User: The target is elongation factor GreAB from Hylemonella: MSVRHQDELLLTESNYARLSQLKDGALLELLDAADVVPDAQAPDDLVTMRGQVRVRHETSGQEQTLTMCWPEDVKPEEGRISVLSPIGTALLGRRAGAWVALRLPGGQSQRLRIEALL

The starting nanobody, numbered sequentially like the target, is: QVQLVESGGGLVQPGGSLRLSCAASGFNINELDMYWVRQAPGKGPEWLSHMSTGGGSTKYTDSVKGRFTISRDNAKNTLYLQMNSLKPDDTAVYYCVASVGFPFGLSYWGQGTQVTVSS

Backbone model:
Amino acid sequence: MSVRHQDELLLTESNYARLSQLKDGALLELLDAADVVPDAQAPDDLVTMRGQVRVRHETSGQEQTLTMCWPEDVKPEEGRISVLSPIGTALLGRRAGAWVALRLPGGQSQRLRIEALL
Amino acid sequence: QVQLVESGGGLVQPGGSLRLSCAASGFNINELDMYWVRQAPGKGPEWLSHMSTGGGSTKYTDSVKGRFTISRDNAKNTLYLQMNSLKPDDTAVYYCVASVGFPFGLSYWGQGTQVTVSS
Repeated sequence: MSVRHQDELLLTESNYARLSQLKDGALLELLDAADVVPDAQAPDDLVTMRGQVRVRHETSGQEQTLTMCWPEDVKPEEGRISVLSPIGTALLGRRAGAWVALRLPGGQSQRLRIEALL
Repeated sequence: QVQLVESGGGLVQPGGSLRLSCAASGFNINELDMYWVRQAPGKGPEWLSHMSTGGGSTKYTDSVKGRFTISRDNAKNTLYLQMNSLKPDDTAVYYCVASVGFPFGLSYWGQGTQVTVSS
């Protein structure tokens, strides 16, 4: 393990407020566990609702660039990931360089590394 | 084995209603994002509706908004699409899709059920 802030979970005040308004059970653990910071104090390597995130699959080494969106803006044909999706909730609030676990059906899991914010 | 099985399609007259069902096995339906997608002959897929894992957020494309309703029954592990005011343009194969988040490539599709809206 060589990643600073691997265990941090931070949300900006604006993201926290908006997520709370969704009133969705997928967010309960995220909202309970996160430390909230003012938007101006957010680290520049923090995954937020702005920009794109490049991730690397642990096993294959394959990289993908993901665009997160609010639920009302979901367009799977355009490759936009809902923040409420399993992968969206796994990535939001984490820092570049962190490893996140994505639980898959059947008890399987996959790890992703957050390579860059774009 | 993740499996999704759609049912409830058929032939219906314009203005009619159908309810599609999607029975899920190999996972709990509240663990993944769920979608309804349709594909008419010669066209690309049209993503109709989405339900979040928590069930608190739903979305509809403009062509079906107000006519179609996505819902689920966690006890039966089943997703539904209530389709009202059907039009000939709704004729398509309808698919249930589960995903951890597009375009990540971890998505699961049913076999589809045919809906035909015709006189």

All structures and binding outcomes here are predicted, not measured. What does the binder edit L32I/S57A do?

Advisor: This candidate is predicted to bind more weakly than the start. I32 and A57 still touch target P105 and P71, respectively, but CDR2 positions 52, 54 and 57 lose their hydrogen bonds to target D24. Neither edit can be blamed alone.

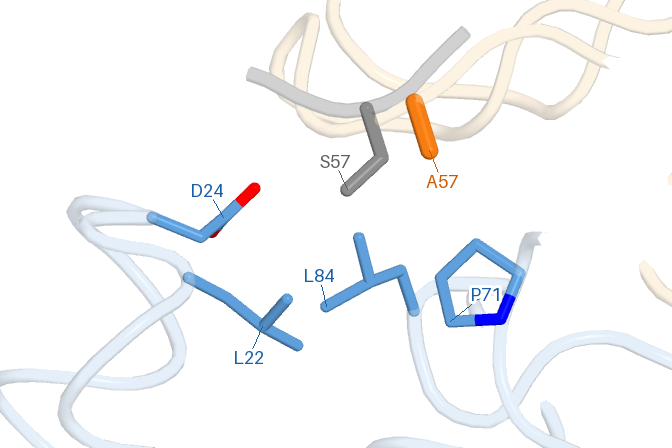
S57A beside target D24 and P71, with the old side chain gray, the new one orange and target residues blue. Throughout, dashed lines are the polar contacts of just the one model drawn; the text follows the consensus of the predictions, so the two can differ.

User: What about G26L, in CDR1?

Advisor: It comes out behind the start in the prediction. Where glycine only grazed target P105 and G106, leucine makes a backbone hydrogen bond with G106. The cost may lie in CDR2, which loses two hydrogen bonds to target D24 and contact with P86.

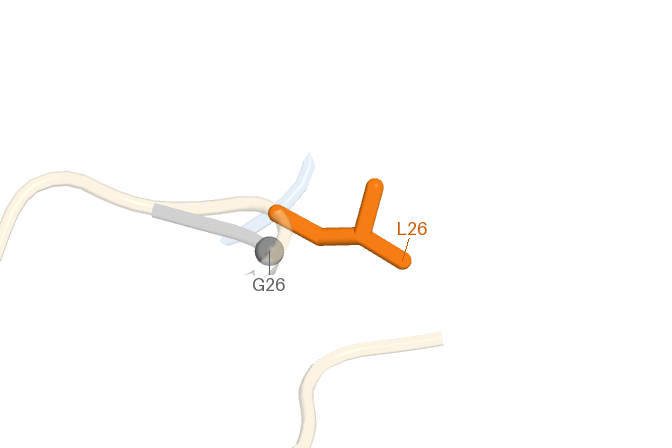
G26L, with no target residue near enough to draw.

User: And S52V, in CDR2?

Advisor: Predicted affinity decreases. Serine hydrogen-bonded to target D24 and lay against L84, whereas valine, lacking a hydroxyl, meets target S82. Binder G54 and G56 also lose their bonds to D24, suggesting a less well anchored loop.

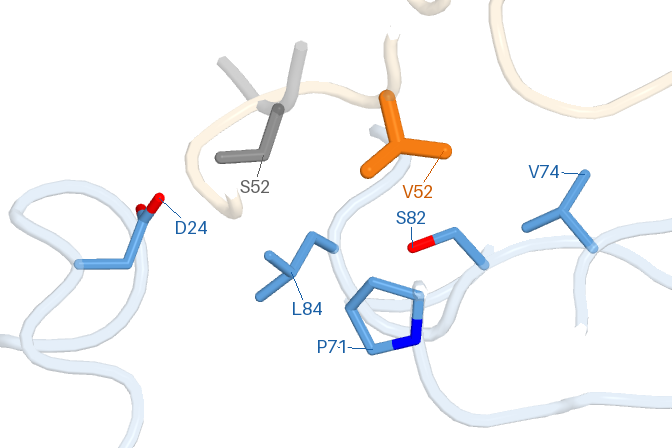
S52V with target D24, S82 and L84.

User: How does S57L/Y108W fare?

Advisor: It is about level in the prediction, so the start remains the running best. L57 keeps contact with target P71 but drops the backbone bond to D24, and W108 rests on target P105 as tyrosine did. The larger side chains find no new partners.

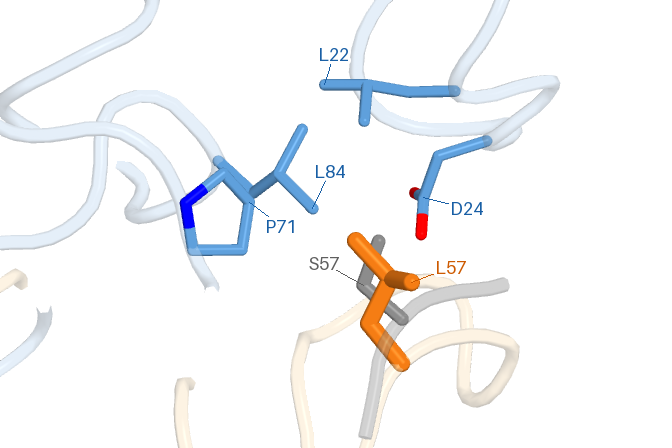
S57L with target D24 and P71.

User: What happens with L32M/F102W?

Advisor: The pair is predicted to bind more weakly. M32 stays against target P105, while W102, in CDR3, leaves target P76 for target V55, H57, Q64, L66 and I87. Touching more residues need not mean fitting better, though either edit could be responsible.

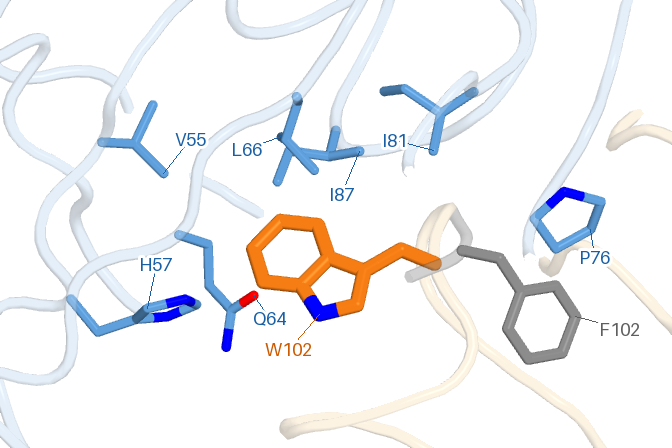
F102W among target H57, Q64, L66, P76 and I87.

User: And F102L?

Advisor: Predicted affinity increases, making this candidate the running best. Leucine keeps phenylalanine's contact with target P76 and adds L66, G79 and I81, so a branched aliphatic side chain seems to fit this largely nonpolar patch better than a flat ring. Binder W47 also gains a hydrogen bond to target E77. CDR2 loses two bonds to target D24, so those are evidently dispensable here.

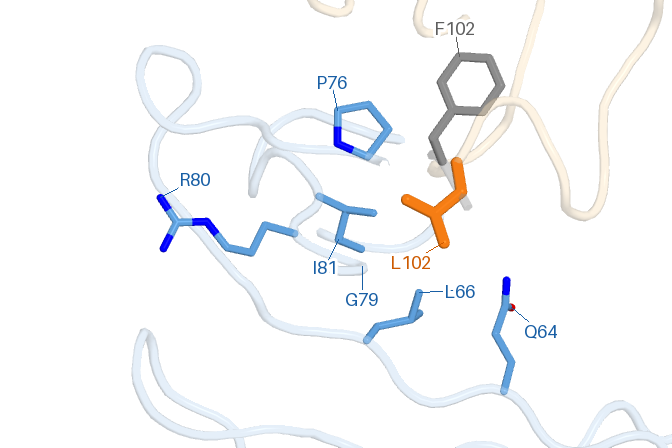
F102L with target L66, P76, G79 and I81.

User: With F102L carried forward, what does D33L/S52T do?

Advisor: It falls far behind in the prediction. L33 touches target S85 as aspartate did, and T52 settles against target L84, but the bond to target E77 and contacts with P71 and L104 disappear. Removing the charge at binder position 33 may matter, although that edit is not isolated.

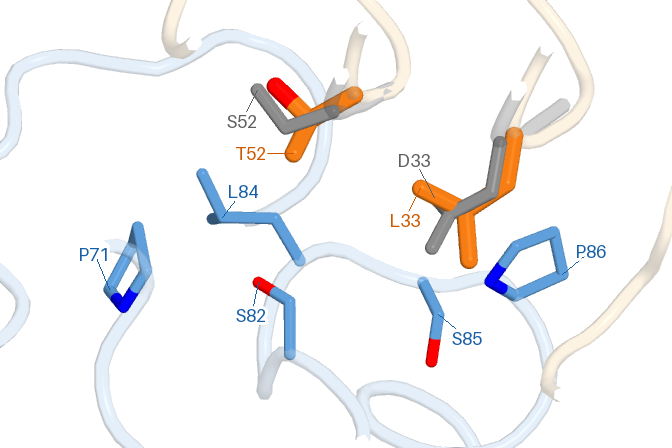
D33L/S52T with target L84, S85 and P86.

User: What about S57R/G101E?

Advisor: Predicted affinity decreases sharply. Previously, S57 touched target P71, and G101 just brushed target I81 and S85. With two larger, charged residues, the binder cannot be placed reliably, so there are no new contacts to interpret.

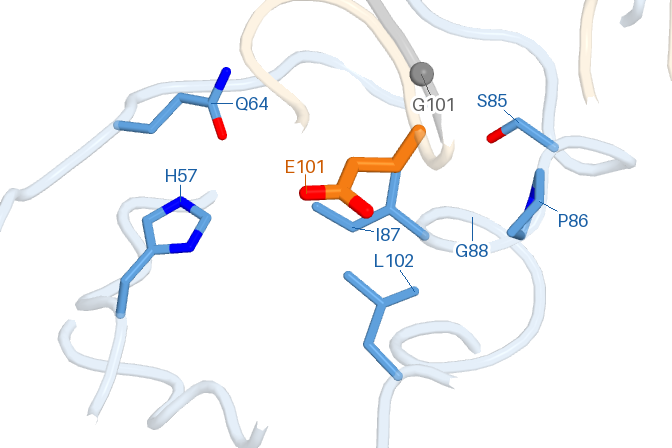
G101E laid onto the earlier design's pose, near target S85, P86 and I87.

User: And G101W alone?

Advisor: This candidate is predicted to bind far more weakly, again without a dependable binding arrangement. Glycine's spot beside target I81 and S85 may have no room for a bulky ring.

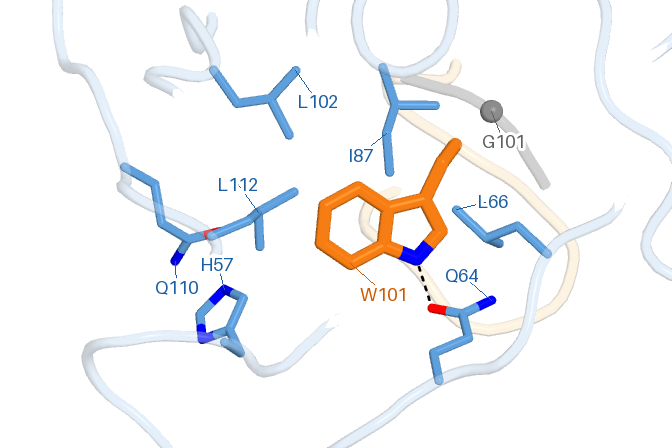
G101W with target H57, Q64 and I87.

User: What does G101N do?

Advisor: It too lands far behind in the prediction, its placement uncertain. Since a modest polar side chain also fares badly, the loop probably needs glycine's tiny size or its unusual backbone freedom.

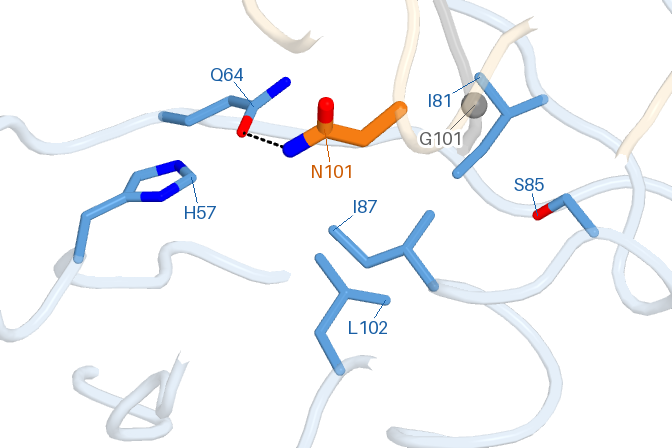
G101N with target I81, S85 and I87.

User: How about V100L/L102F?

Advisor: Predicted binding is much weaker. L100 keeps the backbone bond with target I87 but loses valine's bond to S85 and its packing against target I87 and L102. The restored binder F102 only skims target Q64 and I81, giving up leucine's contacts. Both edits may contribute.

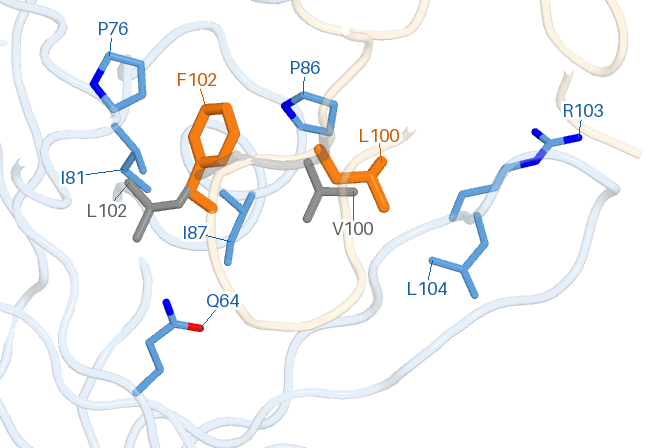
V100L/L102F with target P76, I81, P86 and I87.

User: And G26N?

Advisor: Predicted affinity is essentially unchanged, and the edit is not kept. Like glycine, asparagine hardly reaches target P105 and G106.

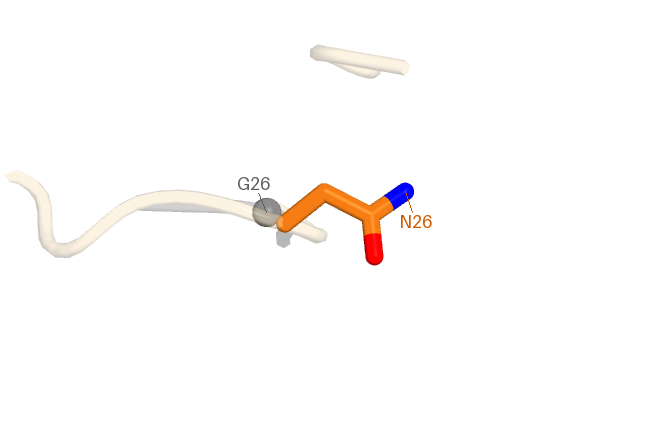
G26N, with no target residue close enough to show.

User: What about V100T/L102F?

Advisor: It comes out far behind in the prediction, and the binder shifts on the target. Threonine resembles valine in shape but is more polar. It retains the backbone bond with target I87, yet loses the S85 bond and packing against P86 and I87. Binder F102 holds only target P76. Because both position 100 candidates include L102F, valine's own importance remains uncertain.

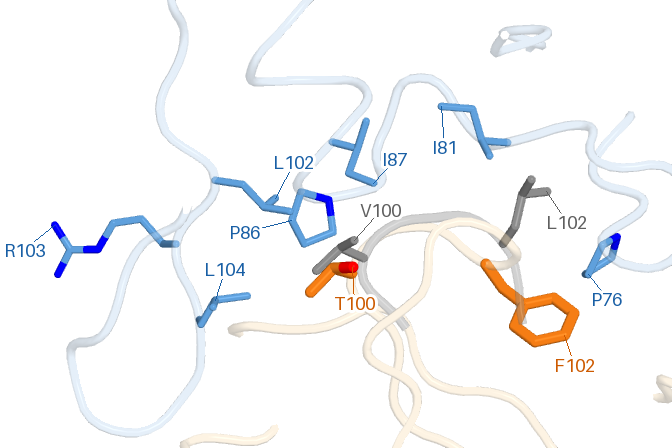
V100T/L102F with target P76, I87 and L102.

User: What does T53A/G55V do?

Advisor: The pair is predicted to bind more tightly and becomes the running best. A53 gives up threonine's hydrogen bond to the backbone of target L84. However, V55 lies against target D24 and bonds to it through the binder backbone, where glycine had no steady contact. That foothold plausibly outweighs the loss, though the edits are not separated.

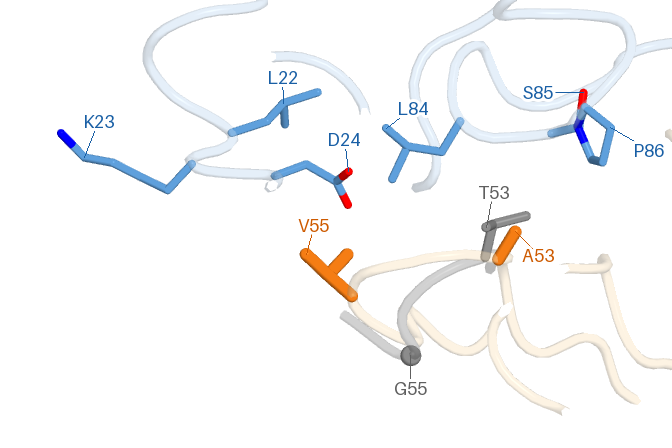
T53A/G55V with target D24, L84 and P86.

User: Building on T53A/G55V/F102L, what about F27P/L106F?

Advisor: Predicted affinity drops steeply. F27 rested on target P105 and L106 on target L104, but this candidate has no trustworthy pose. Proline might distort CDR1, or phenylalanine might crowd CDR3; the contacts cannot say.

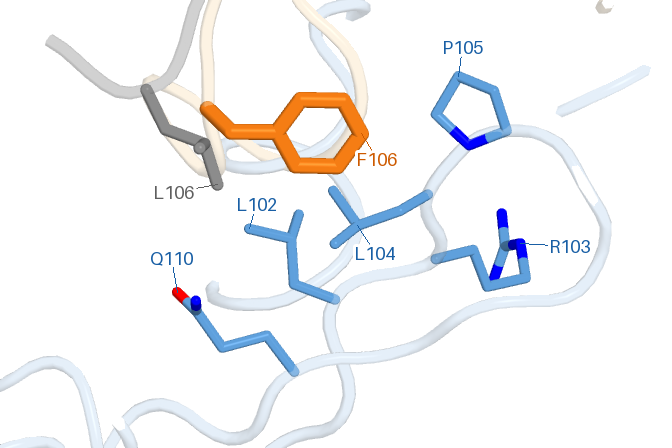
L106F laid onto the earlier design's pose, near target L104 and P105.

User: And S52T/S57V?

Advisor: This candidate comes out ahead in the prediction, and both edits are kept. T52 meets target V74, where serine merely grazed L84, and V57 maintains contact with target P71. Binder V55 moves from target D24 onto P71 and L84, while binder K59 switches its hydrogen bond from the backbone of target V74 to that of E72. The bond to target E77 is lost. Together, these small branched residues seem to cover a nonpolar patch well. S52T also appeared in a losing pair, so its value may depend on its neighbors.

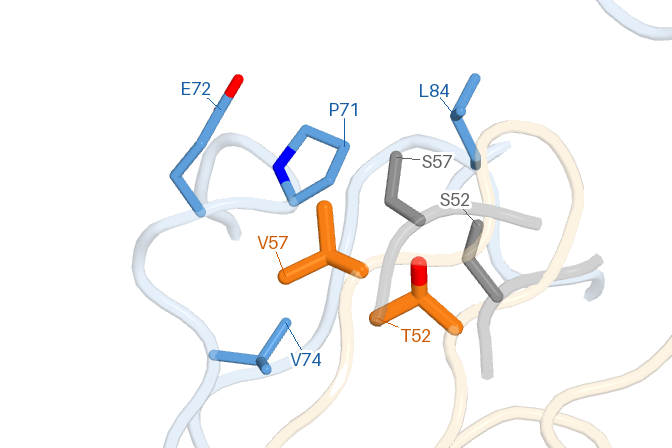
S52T/S57V with target P71, E72, V74 and L84.

User: Which design is best overall, and what does this target want?

Advisor: The best carries S52T/T53A/G55V/S57V/F102L and is predicted to bind far more tightly than the start: QVQLVESGGGLVQPGGSLRLSCAASGFNINELDMYWVRQAPGKGPEWLSHMTAGVGVTKYTDSVKGRFTISRDNAKNTLYLQMNSLKPDDTAVYYCVASVGLPFGLSYWGQGTQVTVSS

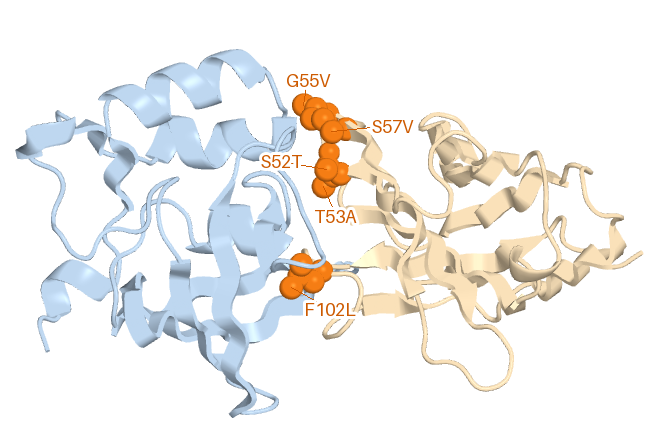
The final complex, with the target pale blue, the binder pale orange and side chains that differ from the start as orange spheres.

The predictions favor compact nonpolar side chains supported by backbone hydrogen bonds. In CDR3, the clearest preference is for leucine at 102, against target L66, P76, G79 and I81, with glycine retained at 101. Binder V100 bonds to target S85 and I87 and touches target P86 and L102.

In CDR2, they favor small branched residues in combination at 52, 55 and 57, covering target P71, V74 and L84, with binder K59 reaching the backbone of target E72. Around these, binder Y35, W47 and H50 meet target P76, binder V2, F27 and Y108 meet target P105, and binder L106 meets target L104.

The predictions argue against replacing binder G101, and every candidate that introduces an aromatic residue at 102 fares worse, though always alongside another edit. The pairs D33L/S52T and F27P/L106F are also disfavored, and extra bulk at binder position 26 brings no predicted benefit.